# Side-chain changes in a minibinder against plasmid maintenance system killer

The target is the plasmid maintenance system killer protein.

Target sequence: MTKRDTKSIASFKCKKTEQIFNRNSVPKFQAIEKAALRKLDQISVSKDLNDLRTPPGNKLHPLSGDRKGQHAIKINDQWRVCFTWEDDQAHGVEIIDYH

Starting binder sequence: MKYKSYKFKVTSEDKKGNPVEMTVFAKEREDGSFRIVALSESDEGWAVMDVEGDRLVKVEYEKESFKDILEFFEKVMEELKKLKQ

In silico complex, binder last:
Amino acid sequence: MTKRDTKSIASFKCKKTEQIFNRNSVPKFQAIEKAALRKLDQISVSKDLNDLRTPPGNKLHPLSGDRKGQHAIKINDQWRVCFTWEDDQAHGVEIIDYH
Amino acid sequence: MKYKSYKFKVTSEDKKGNPVEMTVFAKEREDGSFRIVALSESDEGWAVMDVEGDRLVKVEYEKESFKDILEFFEKVMEELKKLKQ
């Protein structure tokens, strides 16, 4: 828990995603690091799920199958940030390969 | 302890002199500091600002969307003051 905690992100599913949010370099995500950070920062200031519909390029959408109950926003054509939204917070925040 | 969220629009002037409408999301922390994220509709313009008191303590932004990032910050804080009344 850091002093920068806005409480909009309750938890990260993977440490690599949390490291990106904390401005640490992660080799796996080097090519998308700044774009991913932008989306994580937006989540960190969001009050509700509707805030994430802006900009439209986020392509906010629910997930299905093994990820039913989660939502995703777009980083680029290959990568998404996914999470569960409950109690005004994002839970299990994770960068995923949408391929 | 309460966290307050604000959403509003501020128009930026880009490096070419064109207006760019930014949607601004600001979240107030328990200590009164802010995290502020501004995004254009195209997702190309963006700024992330951390504010303590009236002081901009950290800023990251897409350079072409802001002729003067400090002028944009001043506009954002002016709107925030109105909303906090």
């Amino acid at each position: 828990m850091t002093k920068r905690d806005t409480k909009s992100i309750a938890s990260f599913k993977c440490k690599k995603t949390e490291q990106i949010f904390n401005r640490n370099s992660v080799p796996k995500f080097q090519a998308i690091e700044k774009a991913a950070l932008r989306k994580l920062d937006q989540i960190s200031v969001s009050k509700d799920l509707n805030d994430l519909r802006t900009p439209p390029g986020n392509k906010l959408h629910p997930l299905s199958g093994d990820r039913k109950g989660q939502h995703a926003i777009k980083i680029n054509d290959q990568w998404r940030v996914c999470f569960t939204w409950e109690d005004d917070q994002a839970h299990g925040v994770e960068i995923i390969d949408y391929h | 302890m309460k966290y307050k969220s604000y959403k509003f629009k501020v128009t930026s002037e880009d490096k070419k002199g064109n207006p760019v409408e930014m949607t601004v999301f600001a979240k107030e922390r328990e200590d009164g500091s802010f995290r502020i994220v501004a995004l254009s509709e195209s997702d190309e313009g963006w700024a992330v600002m951390d504010v303590e008191g009236d002081r901009l303590v950290k800023v990251e932004y897409e350079k072409e969307s802001f002729k003067d990032i400090l002028e944009f910050f001043e506009k954002v804080m002016e709107e925030l003051k109105k909303l906090k009344q």

Every structure and outcome here is a computed prediction, not a measurement.

## Step 1: E60L

The starting design is the first baseline. Its E60, on strand 5, forms a salt bridge with target R23 and lies near the like charge of target D41. This step substitutes leucine.

The predicted change in binding is a decrease, so the glutamate stays. L60 only grazes target R23, and binder K63 now sits near target R38, another positive charge. A plausible reading is that a hydrophobic side chain is poorly suited to such charged surroundings.

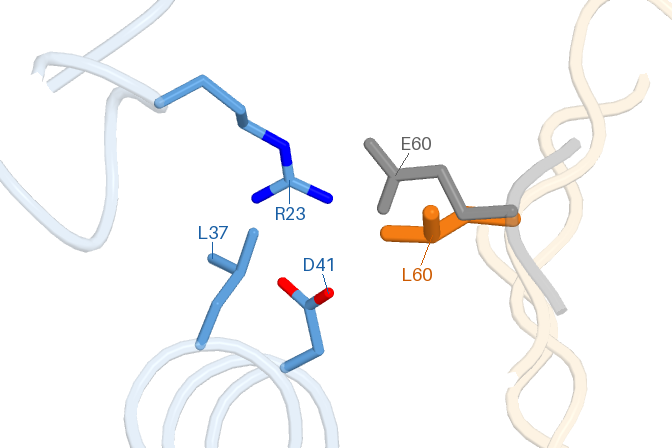
E60L, with the old side chain in gray, the new one in orange, and target R23, L37 and D41 in blue. Here and below, any dashes link polar atoms that lie close in one sampled model; the text counts only contacts that most of the models share.

## Step 2: F25S

Binder F25, on strand 2, rests against target V45, D51 and T54. Here it becomes a small, polar serine.

The binder with F25S is predicted to bind far less avidly than the baseline, and the change is dropped. S25 reaches only target V45. Binder T23 also loses target T54, and binder R29 loses target T6. The ring probably supplies a broad packing surface that serine is too small to replace.

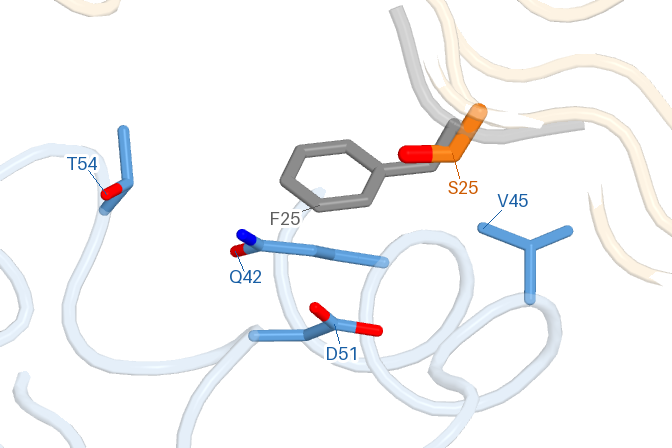
F25S beside target Q42, V45, D51 and T54.

## Step 3: Y3F

Y3 sits in a binder loop and leans on target K7. Changing it to phenylalanine removes only the hydroxyl group.

With this change, recognition of the target is expected to deteriorate, so tyrosine remains. F3 touches target K7, S8 and K47, and binder K27 gains a hydrogen bond to the backbone of target S44. However, binder R29 no longer packs against target R4 or T6. That loss may matter, but these mixed contacts do not clearly explain the result.

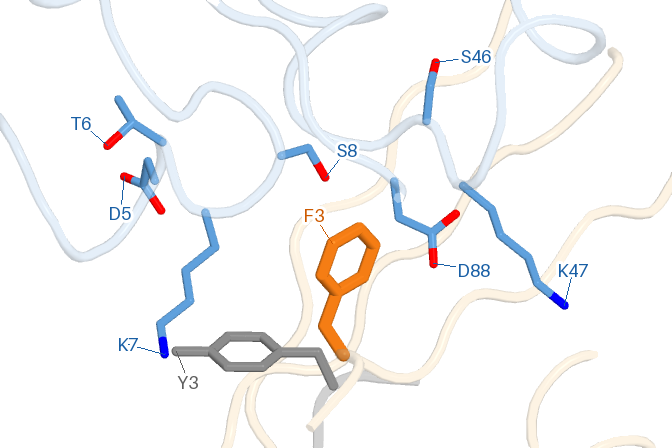
Y3F among target residues including K7, S8 and K47.

## Step 4: W46D

Binder W46, on strand 4, lies against target R38. Aspartate replaces its large ring with a short, negatively charged side chain.

The prediction flags W46D as a loss of affinity, and it is set aside. D46 still touches target R38 and forms a salt bridge with it, while binder E62 pairs with target K34. Yet packing disappears between binder F25 and target V45, binder L39 and target P55, and binder E41 and target P56. Charged groups must shed water to pair, so the new salt bridges may repay too little of the lost packing.

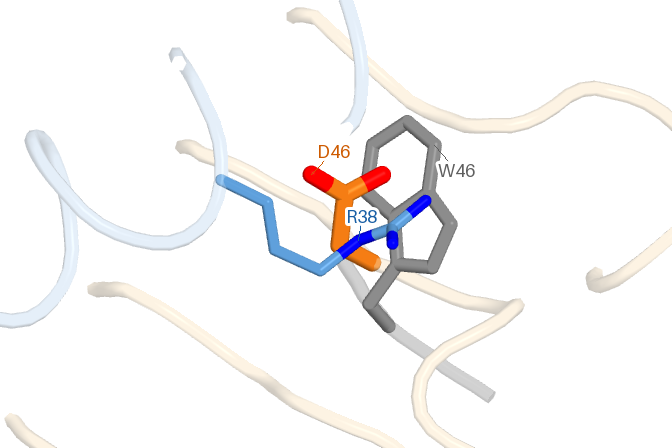
W46D next to target R38.

## Step 5: W46E

The same binder tryptophan, resting on target R38, now becomes glutamate, which reaches one carbon farther than aspartate.

The computed effect on binding is a decrease, and W46 is retained. E46 touches target R38 without a salt bridge and lies near the like charge of target D41. Binder L39 trades target P55 for target R38, and binder R29 leaves target T6. Together, the two acids suggest that a broad aromatic face suits this arginine better than an opposite charge does.

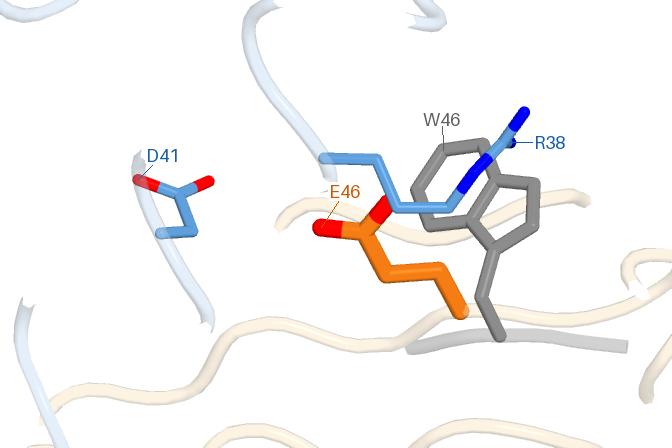
W46E with target R38 and D41.

## Step 6: E60G

Binder E60 pairs with target R23, close to target D41. Glycine removes its side chain altogether.

This binder is expected to hold the target about as avidly as the baseline, which stays in place. G60 makes no lasting contact with the target. The salt bridge therefore seems to add little overall, perhaps because repulsion from target D41 offsets it. This also suggests that the cost of E60L comes from adding leucine more than from removing glutamate.

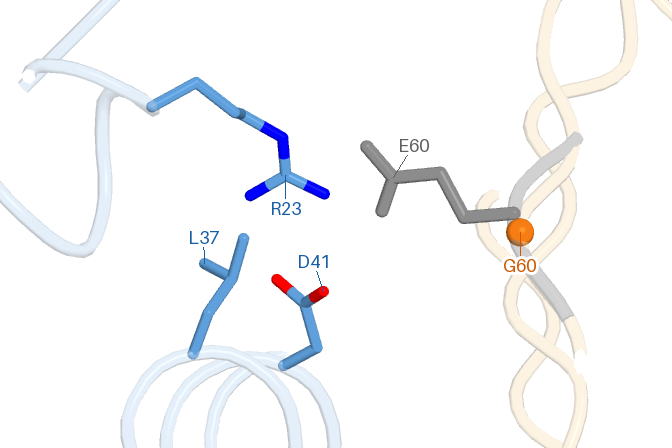
E60G near target R23, L37 and D41.

## Step 7: R35L

Binder R35, on strand 3, packs against target T6 and V45, forms a salt bridge with target D41, and lies near the positive target R23. Leucine offers a shorter, uncharged side chain.

Modelled recognition of the target continues essentially unaltered, and the change is not adopted. L35 keeps the packing on target T6 and V45, while binder K7 gains a salt bridge with target D51. Binder R29, V48 and E60 lose their respective interactions with target T6, D41 and R23. Removing the charge takes away both an attraction and a repulsion, which may roughly cancel.

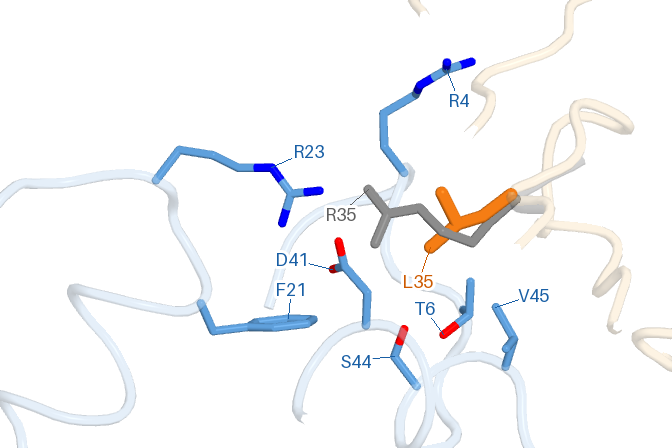
R35L among target residues including T6, R23, D41 and V45.

## Step 8: F25W

Binder F25 covers target V45, D51 and T54. Tryptophan enlarges the ring system and adds a hydrogen bond donor.

F25W registers as about neutral for predicted affinity, so the baseline keeps phenylalanine. W25 preserves the original packing, reaches target Q42, and hydrogen bonds to target D51. The site appears to accept either aromatic residue, although the added contacts bring no evident benefit.

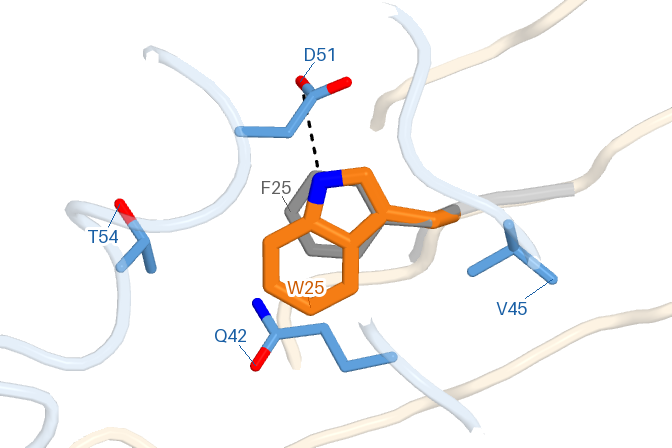
F25W against target Q42, V45, D51 and T54.

## Step 9: E30D

E30, in a binder loop, forms a salt bridge with target K7. Aspartate carries the same charge on a shorter side chain.

The prediction shows no appreciable change in binding, and E30 stays. D30 has no stable partner on the target, and binder R29 loses its packing against target T6. The salt bridge is probably worth little, as is common for charge pairs exposed to water.

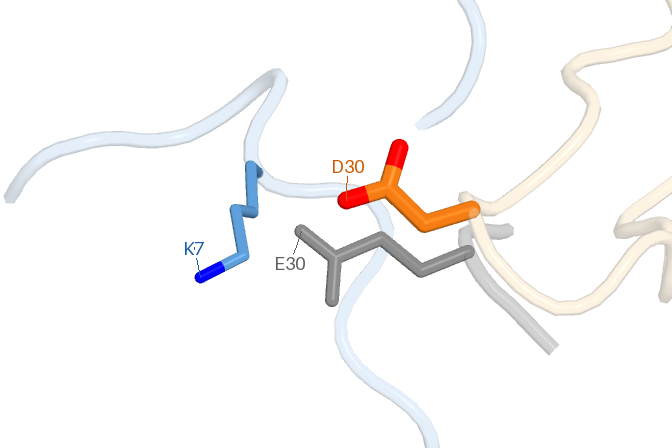
E30D alongside target K7.

## Step 10: R35F

Binder R35 touches target T6 and V45 and pairs with target D41, near target R23. This step puts a rigid phenylalanine ring in its place.

With R35F, recognition of the target is predicted to weaken, and the change is discarded. F35 packs against target R4, D41 and V45 but misses T6. Binder R29 loses its packing on target R4, along with the repulsion between them. Since leucine is tolerated, the missing charge is unlikely to be the whole cause, and the ring's shape may fit poorly.

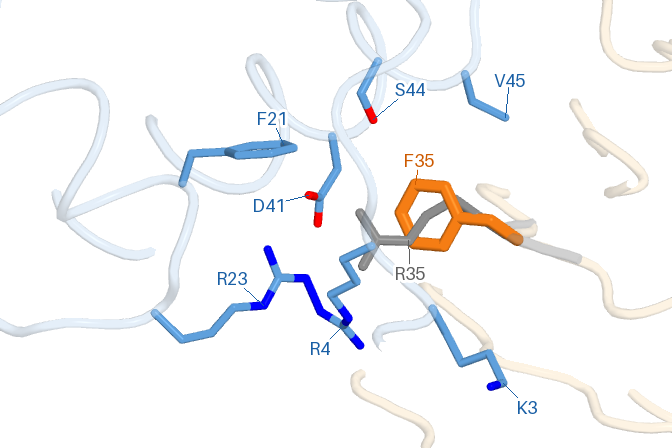
R35F surrounded by target residues including R4, D41 and V45.

## Step 11: L39I

Binder L39, on strand 3, sits against target Q42 and P55. Isoleucine is the same size but branches closer to the backbone.

The prediction flags L39I as a gain in affinity, and this design becomes the baseline. I39 touches the same target residues, while binder D43 gains a backbone hydrogen bond to target R38. Side chains branched at the beta carbon generally favor strands, so isoleucine may steady this one and help position the following loop.

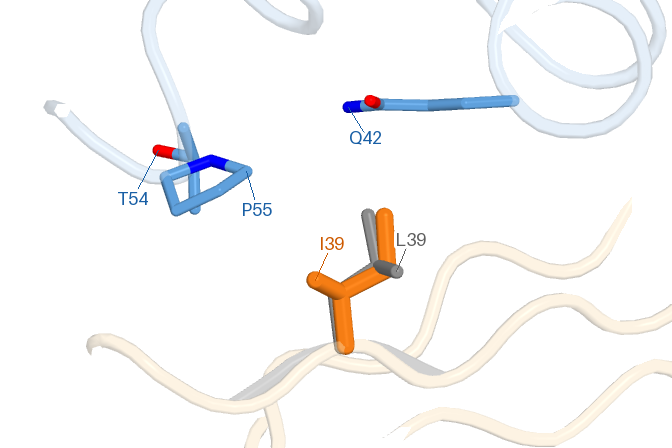
L39I with target Q42, T54 and P55.

## Step 12: F25M

In the baseline carrying I39, binder F25 still lies on target V45, D51 and T54. Methionine is also hydrophobic, but is flexible and has no ring.

The binder with F25M is expected to bind less avidly than the baseline, so F25 remains. M25 touches only target Q42. Taken with serine and tryptophan, this suggests that the position needs a flat aromatic surface to span its patch, and that hydrophobicity alone is insufficient.

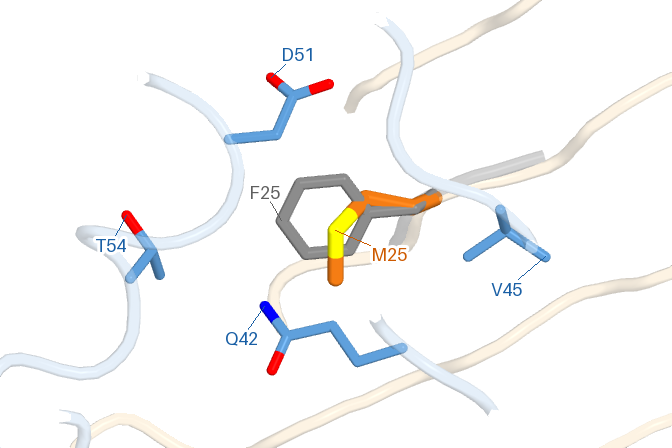
F25M near target Q42, V45, D51 and T54.

## Step 13: K27T

Binder K27, on strand 2, packs against target T6 and V45 and hydrogen bonds to target S8 and the backbone of T6. It is changed to the shorter, beta-branched threonine.

With this change, modelled recognition deteriorates sharply, and lysine is kept. T27 makes only a hydrogen bond to the backbone of target V45. Binder R35 loses target T6, although binder R29 gains a salt bridge with target D5. Lysine probably does two jobs here, packing with its carbon chain and bonding with its tip, and threonine lacks the reach to reproduce them.

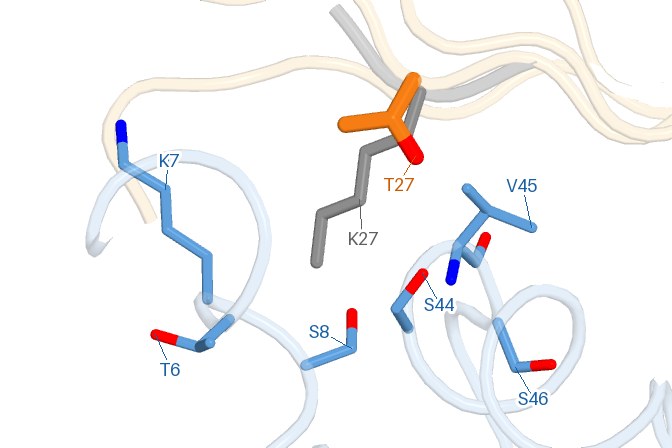
K27T beside target residues including T6, S8 and V45.

## Step 14: E60D

Binder E60, paired with target R23 and close to target D41, is shortened to aspartate.

Predicted binding is about as avid as the baseline's, and the change is not carried forward. D60 forms a salt bridge with target K34 instead, and binder R35 loses its packing on target T6. As with glycine, the pairing with target R23 appears dispensable.

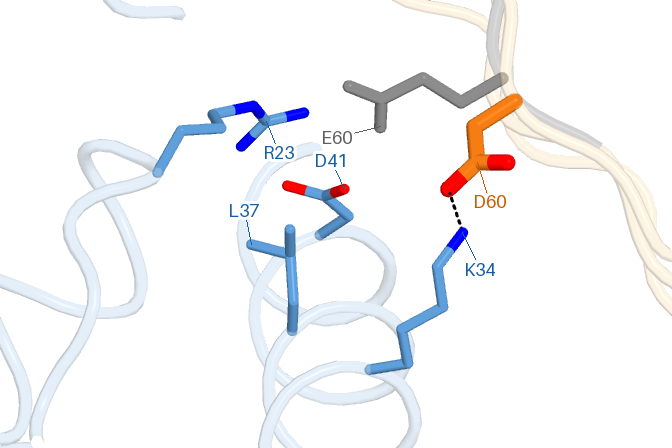
E60D with target R23, K34, L37 and D41.

## Step 15: R35Q

Binder R35 lies across target T6 and V45, with its charge near target D41 and R23. Glutamine is shorter, polar and neutral.

With R35Q, recognition of the target is expected to decline, so the baseline stands. Q35 hydrogen bonds to target S44 and keeps V45, but gives up T6 and the D41 salt bridge. Binder K27 gains a bond to the backbone of target S44 but stops packing on T6. Binder R29 touches target D5 and loses its bond to the backbone of target R4, while binder F25 loses target V45. The new bonds probably fail to compensate for this wider loosening.

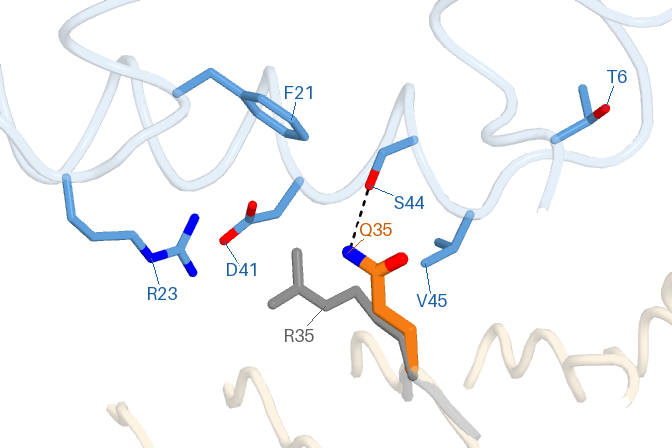
R35Q among target residues including T6, D41, S44 and V45.

## Step 16: I39F

Binder I39 rests on target Q42 and P55. Phenylalanine brings a larger, aromatic side chain to this strand position.

The prediction marks I39F as a large loss of affinity, and isoleucine stays. F39 retains both partners and also reaches target R38. Binder D43 loses its backbone hydrogen bond and salbridge-forming contact with that arginine, and binder E52 loses its salt bridge with target R4. The ring likely crowds target R38 and disrupts its pairing with the binder loop.

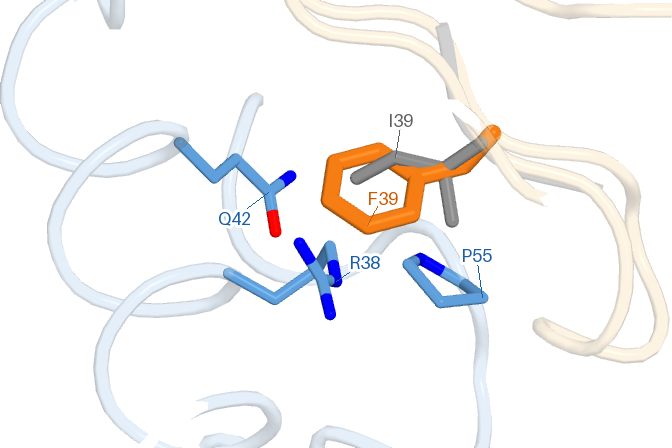
I39F against target R38, Q42 and P55.

## Step 17: R35K

Binder R35 contacts target T6 and V45 and bridges to target D41, close to target R23. Lysine keeps the positive charge but ends in a smaller group.

The predicted change in binding is an increase, and R35K joins the baseline. K35 preserves the packing and salt bridge, adds packing against target D41, and hydrogen bonds to target S44. It remains near the like charge of target R23. Its slimmer tip may fit this spot better, combining interactions that leucine and glutamine each supply only in part.

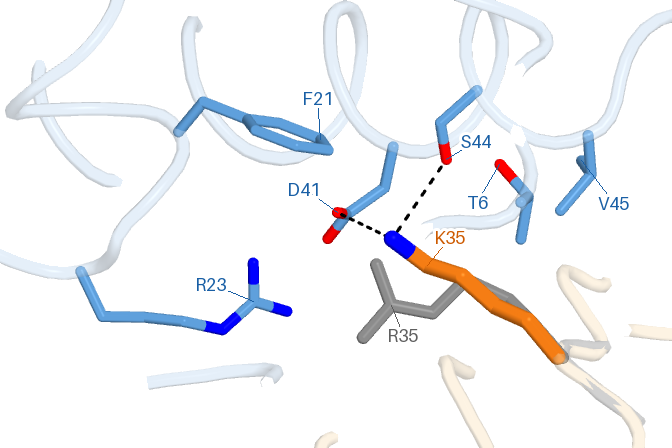
R35K with target T6, F21, R23, D41, S44 and V45.

## The final design

The best design carries L39I and R35K. It is predicted to bind better than the starting design, and its interface is modelled with confidence.

Final binder sequence: MKYKSYKFKVTSEDKKGNPVEMTVFAKEREDGSFKIVAISESDEGWAVMDVEGDRLVKVEYEKESFKDILEFFEKVMEELKKLKQ

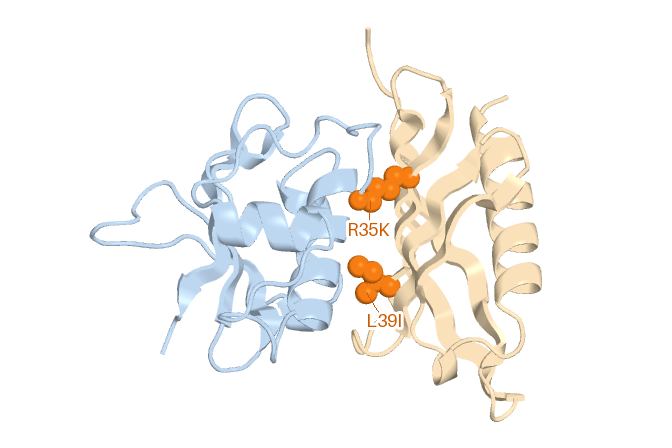
The whole final complex, with the target in pale blue, the binder in pale orange, and the changed side chains K35 and I39 as orange spheres.

## What this target wants from a binder

The predictions favor a binder sheet that covers target V45 and its neighbors, using binder positions 25, 27 and 35. Position 25 prefers an aromatic ring, either phenylalanine or tryptophan, spanning target V45, D51 and T54. Position 27 favors the reach of lysine toward target T6 and S8. Position 35 does best with lysine, which packs on target T6 and V45 while bonding to D41 and S44, though arginine and leucine are workable.

Around target R38, the predictions favor isoleucine at binder position 39, against target Q42 and P55, and tryptophan at position 46, against the arginine itself. In the loop beside target K7, binder position 3 prefers tyrosine to phenylalanine, for reasons the contacts leave unclear.

The changes most worth avoiding, by these predictions, are serine at binder position 25, threonine at 27 and phenylalanine at 39. Methionine at 25, phenylalanine or glutamine at 35, an acid at 46 and leucine at 60 are also disfavored. The salt bridges from binder E30 and E60 can be lost at little predicted cost, which suggests that side-chain shape and reach deserve attention before extra charge pairs do.